# Side-chain swaps in an antibody Fv against a bacterial Rieske domain-containing protein

Target sequence: MLHMATWEKICSIADIPQGQRKSFPLGALDILVVSAGKHFYACSNECPVGGESLEDGDLQGHVMRCQAHSCRTDLSNGKCLSEADLEIAIFPLELRDGWIWVKA

Starting Fv: VH: QVQLVQSGAEVKKPGASVKVSCKASGYSSNLRFNNWMRQAPGQGLEWMGWIDLDSGTTTYADKFQGRVTFTLDTSISTAYMELSRLRSDDTAVYYCARDWMFEVFPANVMLIWGQGTLVTVSS VL: DVVMTQSPLSLPVTLGQPASISCRSSQSLLWGSGDTFLHWYLQKPGQSPQLLIYLVSNRASGVPDRFSGSGSGTDFTLKISRVEAEDVGVYYCMQDFEDPETFGQGTKLEIK

This is the structural model for those sequences.
Amino acid sequence: MLHMATWEKICSIADIPQGQRKSFPLGALDILVVSAGKHFYACSNECPVGGESLEDGDLQGHVMRCQAHSCRTDLSNGKCLSEADLEIAIFPLELRDGWIWVKA
Amino acid sequence: QVQLVQSGAEVKKPGASVKVSCKASGYSSNLRFNNWMRQAPGQGLEWMGWIDLDSGTTTYADKFQGRVTFTLDTSISTAYMELSRLRSDDTAVYYCARDWMFEVFPANVMLIWGQGTLVTVSS
Amino acid sequence: DVVMTQSPLSLPVTLGQPASISCRSSQSLLWGSGDTFLHWYLQKPGQSPQLLIYLVSNRASGVPDRFSGSGSGTDFTLKISRVEAEDVGVYYCMQDFEDPETFGQGTKLEIK
């Protein structure tokens, strides 16, 4: 199957208040949109260790701690801080006229 | 155009508190964060933290944690910074600045600055 | 904390000549696969700082094209192709990649 990344309109900026996050299905992907500090992130909604949802994790700065294994993931680059060489996908994100768009 | 107008200069004694206001003369949904910085005489800029204009959530630089409080009065479009237990080395010009949310990426970058408020702490 | 180091701290320049200011961060400011959170501000004498360049190389509205920014990772440069009298002031690089947000020490540009 040919898979090509495209820009997709996900939600309004208002749907993700500061410090909050929400998951969005996008085809076969489960995309997590996170507002942390002054930044918005888009990443796979899966813990790099076990694949569990990150949505209910403990967010401090740009580091998400998963509830299942207490693994820490740096959302600025997708890298696991708890285990070397593990990572999750980070997706490009743009703001357009008050809307969050993700390229996935 | 949005402008930020700060309250006037203040002279305080050590141990007192100061509250600086920052009033916006307009509205834009692109303005999400109100930052506070200070600049001691002849020195560079120092970030003190921000308040989220939508939620009221605050972040303070560790250096000021416990002495500074940011608040909002949305009915008059005004942000406040209160610094307590003042010391002589708190003498500085205090600036507010609001981030503009640029479309190229979700970059909130300080674009609109107030004129500054001189706070002098002397015995 | 991310330390931002500028050089030079004092920059006397002849009118019409180019100027270059270096900024180095103590860690990478690259976010994901995308943008680098490094900005430049100019504080003219007696004025508040004003945004000059955001995200390394994007000129803020109204900034003349003689100003350009470049760099990647931890090394950044602001260039002025031909210095004019109105360019006098203190230039700051600044990062907002992580808290606390931090500024360089400043580079004072003067006409000699």

Residues are numbered sequentially along each chain. All structures and binding effects here were computed, not measured, and may be mistaken.

## The site

Target Lys38, on a loop, formed salt bridges with heavy-chain Asp99 and light-chain Glu101. Nearby, the light chain met target His39, Tyr41 and Ser76, while CDR-H3 lay against the strand carrying target Leu93 and Leu95.

## Heavy-chain glutamate 103 to alanine

With alanine in place, predicted binding fell sharply. In CDR-H3, glutamate had rested against target Leu95, near the like charge of Asp97. The variant could not be placed reliably on the target, so contacts could not explain the loss.

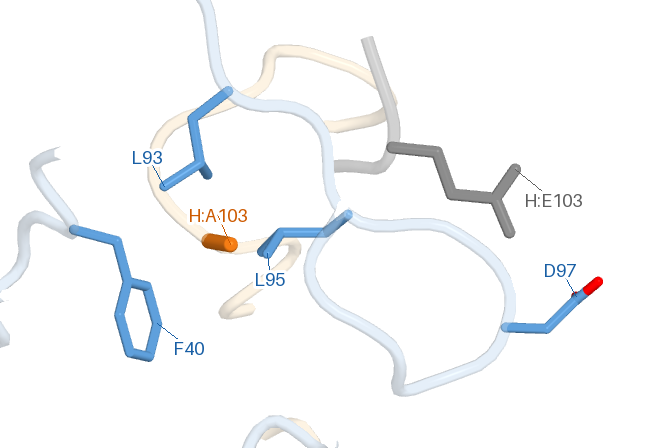
Heavy-chain glutamate 103 (gray) to alanine (orange), overlaid on the earlier pose, with target Leu95 and Asp97 (blue). These views use one predicted model apiece and draw its polar contacts as dashes; the discussion ignores those that don't recur across predictions.

## Heavy-chain aspartate 99 to tyrosine

With tyrosine here, the binder was predicted to grip far worse, and no reliable pose emerged. Replacing this CDR-H3 carboxylate with a bulky neutral ring probably left target Lys38 short of a charge partner.

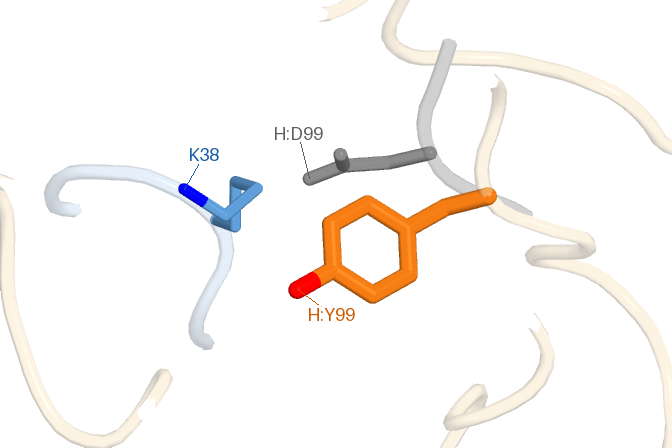
Heavy-chain aspartate 99 to tyrosine, with target Lys38.

## Heavy-chain phenylalanine 105 to threonine

Once threonine was present, the modelled hold tightened, and the swap was kept. Phenylalanine had touched target Leu93; threonine had no stable partner. However, heavy-chain Val104 gained a backbone hydrogen bond with target Leu95 and contact with Glu94, while heavy-chain Glu103 reached target Arg96. Losing the ring may have let CDR-H3 settle along the strand.

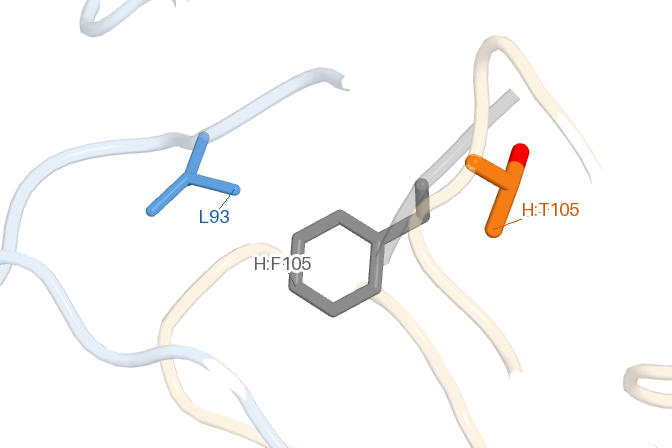
Heavy-chain phenylalanine 105 to threonine, with target Leu93.

## Light-chain glycine 32 to tryptophan

This CDR-L1 swap probably impaired binding, by the prediction, and was dropped. Tryptophan retained the backbone bond to target Ser76 and added packing against Tyr41, Ile90, Pro92 and Leu93. Yet CDR-H3 lost contacts with target Glu94, Arg96 and Asp97, suggesting that bulk in one loop disturbed another.

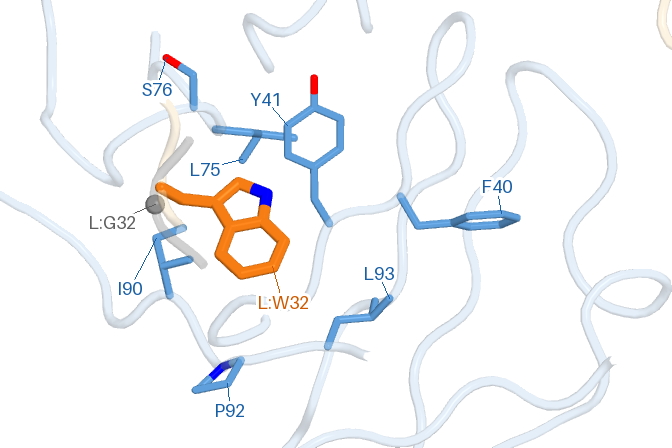
Light-chain glycine 32 to tryptophan, with target Tyr41, Ser76 and Ile90.

## Light-chain glutamate 98 to asparagine

The model suggested that asparagine left affinity about where it was, so glutamate stayed. Both hydrogen-bonded from CDR-L3 to target His62, a contact that apparently needed no negative charge.

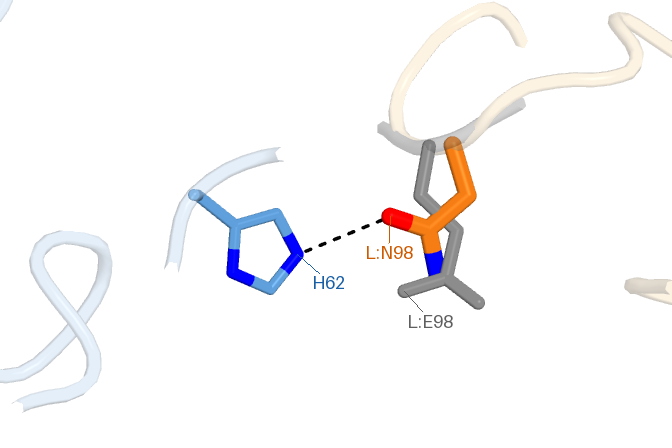
Light-chain glutamate 98 to asparagine, with target His62.

## Heavy-chain proline 106 to valine

With valine in place, computed binding stayed roughly level. Proline had lain against target Leu93 and Leu95; valine also reached Phe40 and Glu94. The wider contact brought no evident benefit, and the swap was set aside.

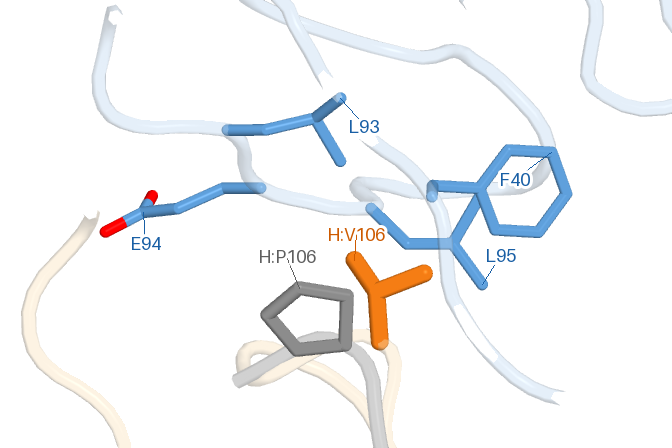
Heavy-chain proline 106 to valine, with target Phe40 and Leu93 through Leu95.

## Light-chain tryptophan 31 to histidine

With histidine, the binder was predicted to grip better, becoming the best design so far. The smaller CDR-L1 ring gave up target Ser76, stayed against His39 and Tyr41, and hydrogen-bonded to the Phe40 backbone. A compact polar ring may have suited the strand's available backbone groups.

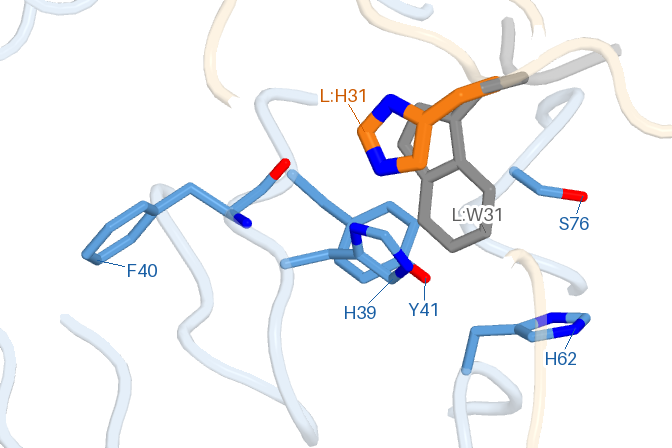
Light-chain tryptophan 31 to histidine, with target His39, Phe40 and Tyr41.

## Heavy-chain valine 104 to glycine and asparagine 108 to tyrosine; light-chain aspartate 96 to serine

With all three present, the modelled hold barely changed, and the variant was not adopted. Gly104 lost valine's contact with target Glu94, and Tyr108 exchanged target Lys38 for Leu95. Gly104 and Ser96 preserved the backbone bonds to target Leu95 and His39, respectively, perhaps explaining the tolerance.

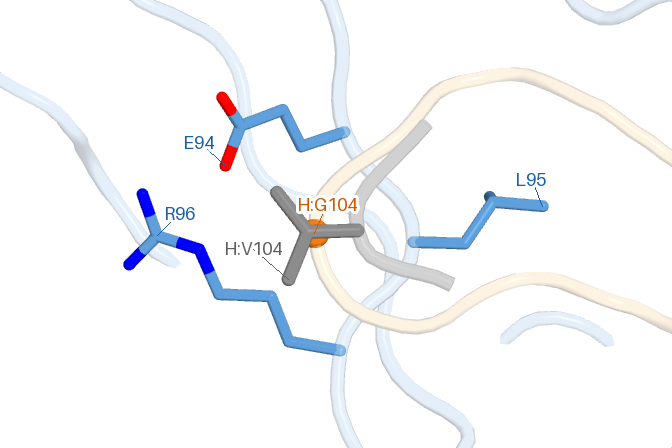
Heavy-chain valine 104 to glycine, with target Glu94, Leu95 and Arg96.

## Light-chain glycine 32 to methionine, serine 33 to tyrosine and glutamate 98 to arginine

Together these swaps were expected to impair binding, and none was kept. Met32 and Tyr33 packed around target Ile90, and Arg98 added a salt bridge to target Asp74. However, the backbone bond to target Ser76 disappeared, as did that between light-chain Phe97 and target His39. These losses may have outweighed the gains.

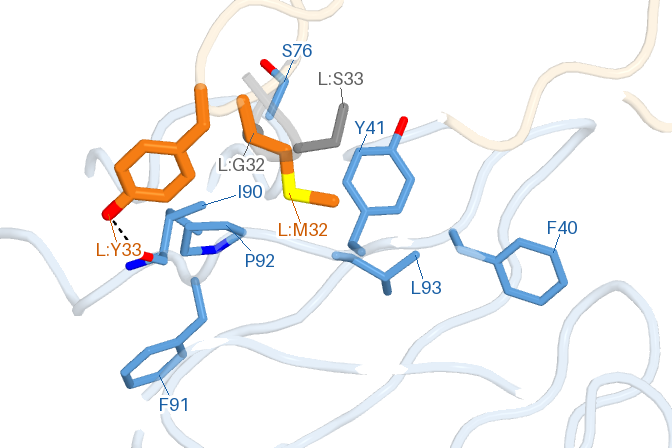
Light-chain glycine 32 to methionine and serine 33 to tyrosine, with target Ser76 and Ile90.

## Heavy-chain methionine 101 to glutamine

The model put affinity about where it had been, so the best design so far stood. Methionine had touched both Leu95 and the helix residue Ile13 on the target. Glutamine reached only Leu95, suggesting that the helix contact was dispensable.

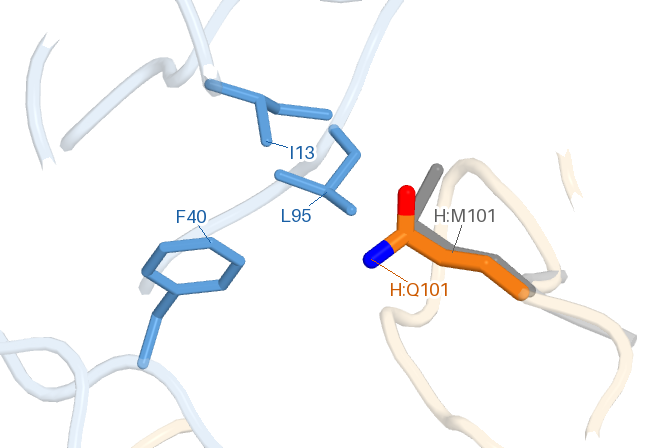
Heavy-chain methionine 101 to glutamine, with target Ile13 and Leu95.

## Heavy-chain glutamate 103 to arginine; light-chain glycine 32 to valine and serine 33 to threonine

With these swaps in place, predicted binding fell steeply, and they were discarded. Arg103 formed a salt bridge with target Asp97 but lost glutamate's bond to its backbone. Val32 lost the backbone bond to target Ser76, and heavy-chain Val104 the one to target Leu95; Thr33 remained peripheral. Better charge pairing apparently could not compensate, though no single swap could be blamed.

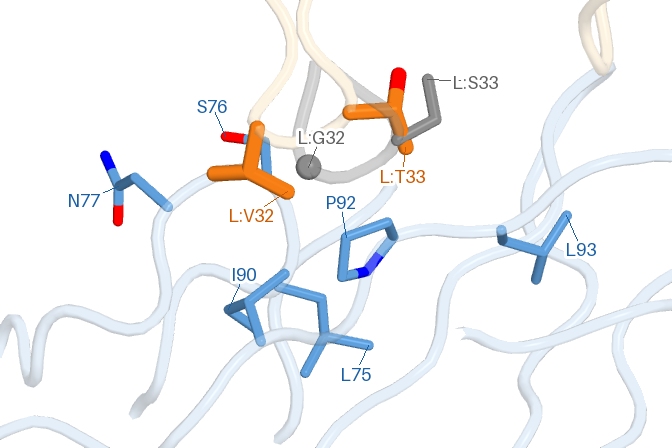
Light-chain glycine 32 to valine and serine 33 to threonine, with target Ser76, Ile90 and Leu93.

## Heavy-chain methionine 101 to glutamine, valine 104 to glycine and proline 106 to serine

With this CDR-H3 combination, the computed grip improved, and all three swaps were carried forward. Packing against target Ile13 and Glu94 was lost, but new backbone bonds joined heavy-chain Thr105 to target Leu95 and light-chain Ser33 to target Leu93. A more flexible loop may have fitted the strand better. Only Ser106 was previously untried, but it was not tested alone, so the credit belonged to the set.

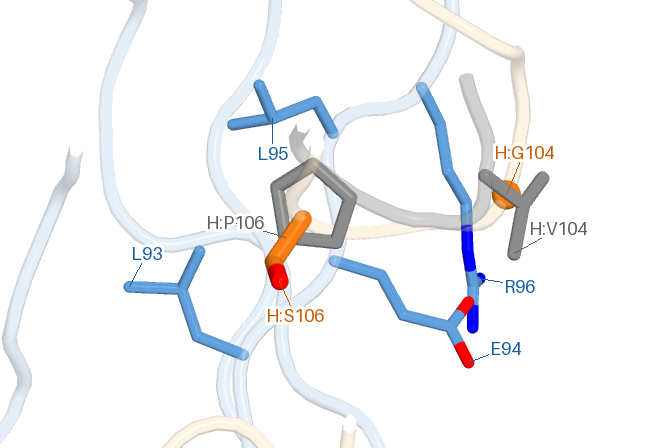
Heavy-chain proline 106 to serine and valine 104 to glycine, with target Leu93 through Arg96.

## Heavy-chain phenylalanine 33 to valine

Once valine was present, the predicted hold loosened, so phenylalanine stayed. Its ring had reached from CDR-H1 to cover target Gly37 and Lys38, whereas valine, probably too short, made no lasting contact. Heavy-chain Asp52 also lost its hydrogen bond to target Gln18.

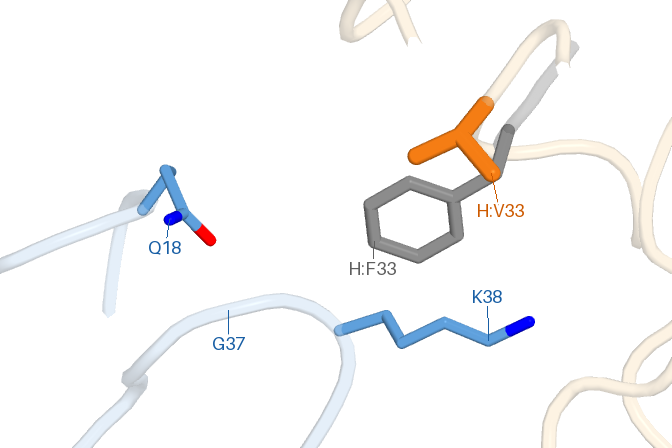
Heavy-chain phenylalanine 33 to valine, with target Gln18, Gly37 and Lys38.

## Heavy-chain aspartate 52 to serine and phenylalanine 102 to tryptophan; light-chain phenylalanine 97 to threonine

This variant was predicted to impair binding severely and was dropped. In CDR-H2, Ser52 touched target Gln18 without aspartate's hydrogen bond. Thr97 lost the backbone bond to target His39 and the packing against Ser76. Trp102, like its predecessor, only grazed target Leu95. The lost bonds plausibly mattered, but their effects could not be separated.

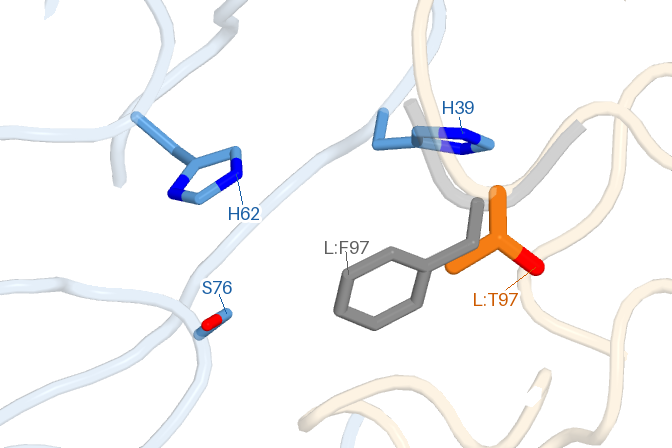
Light-chain phenylalanine 97 to threonine, with target His39, His62 and Ser76.

## Heavy-chain glutamine 101 to isoleucine; light-chain histidine 31 to methionine and aspartate 96 to glutamine

The model suggested little change in affinity, and the swaps were not kept. Each largely preserved an existing role: Ile101 touched target Leu95, Met31 lay against target His39 and Tyr41, and Gln96 maintained the backbone bond to target His39.

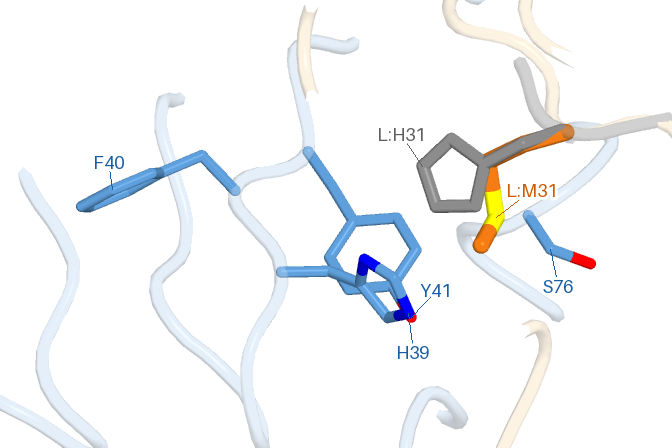
Light-chain histidine 31 to methionine, with target His39, Tyr41 and Ser76.

## Heavy-chain glycine 104 to asparagine

With asparagine in place, computed binding stayed about level, and glycine remained. Both bonded to target Leu95 through the backbone, so glycine's unusual flexibility seemed unnecessary.

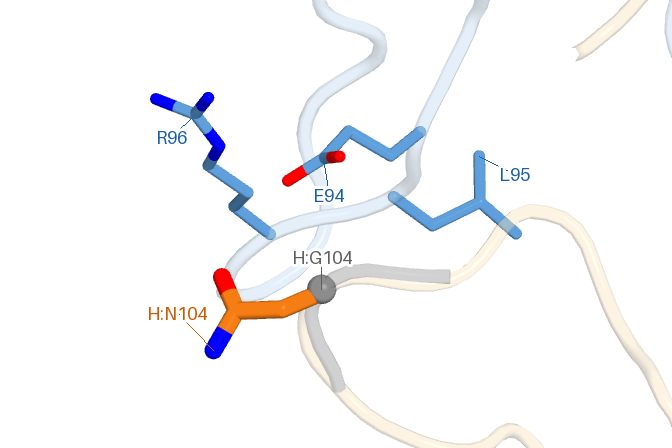
Heavy-chain glycine 104 to asparagine, with target Glu94, Leu95 and Arg96.

## Heavy-chain phenylalanine 33 to tyrosine, glutamine 101 to threonine and threonine 105 to histidine

With these swaps, the binder was predicted to grip worse, and none was retained. Tyr33 gained a hydrogen bond to target Gln18 but left Gly37, while Thr101 and His105 still engaged target Leu95. Light-chain Ser33 lost its bond to target Leu93, and light-chain Glu101 its packing against target Lys38, hinting at a wider shift in fit.

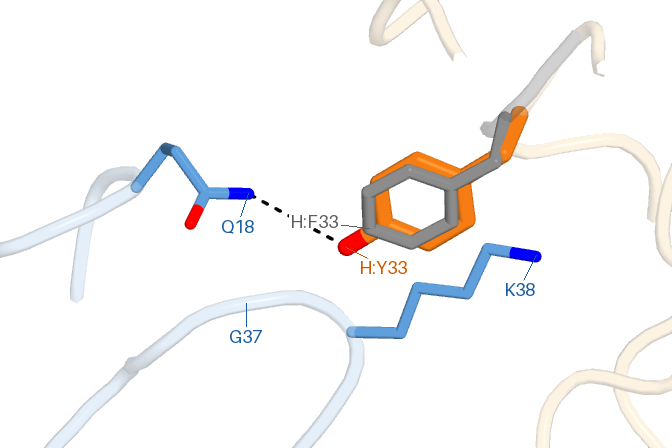
Heavy-chain phenylalanine 33 to tyrosine, with target Gln18, Gly37 and Lys38.

## The final design

Best design overall: VH: QVQLVQSGAEVKKPGASVKVSCKASGYSSNLRFNNWMRQAPGQGLEWMGWIDLDSGTTTYADKFQGRVTFTLDTSISTAYMELSRLRSDDTAVYYCARDWQFEGTSANVMLIWGQGTLVTVSS VL: DVVMTQSPLSLPVTLGQPASISCRSSQSLLHGSGDTFLHWYLQKPGQSPQLLIYLVSNRASGVPDRFSGSGSGTDFTLKISRVEAEDVGVYYCMQDFEDPETFGQGTKLEIK

It carried heavy-chain Gln101, Gly104, Thr105 and Ser106 with light-chain His31. Its predicted binding was far better than the starting design's, and its interface was modelled with confidence.

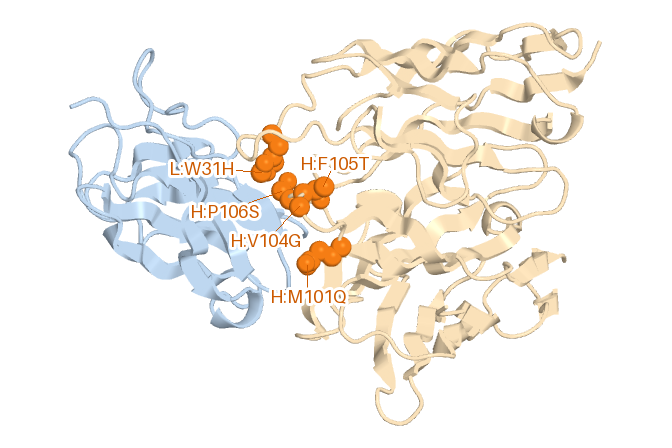
The final complex, with the target pale blue, the binder pale orange and changed side chains as orange spheres.

## What this target wants

Around target Lys38, the predictions favored acids at heavy-chain 99 and light-chain 101, with heavy-chain Phe33 and Trp50 as aromatic walls; light-chain 101 and heavy-chain 50 were never varied. Against target His39 and Tyr41, they preferred histidine to tryptophan at light-chain 31.

Along target Leu93 to Leu95, they favored backbone pairing, obtained with small or polar residues at heavy-chain 104 to 106. Heavy-chain 101 and 104 tolerated alternatives.

The predictions argued against enlarging light-chain Gly32, replacing heavy-chain Glu103 despite its acidic neighbor, or, less certainly, disturbing heavy-chain Asp52 and light-chain Phe97. Extra packing or a new salt bridge tended not to pay when bonds to the target's backbone were lost.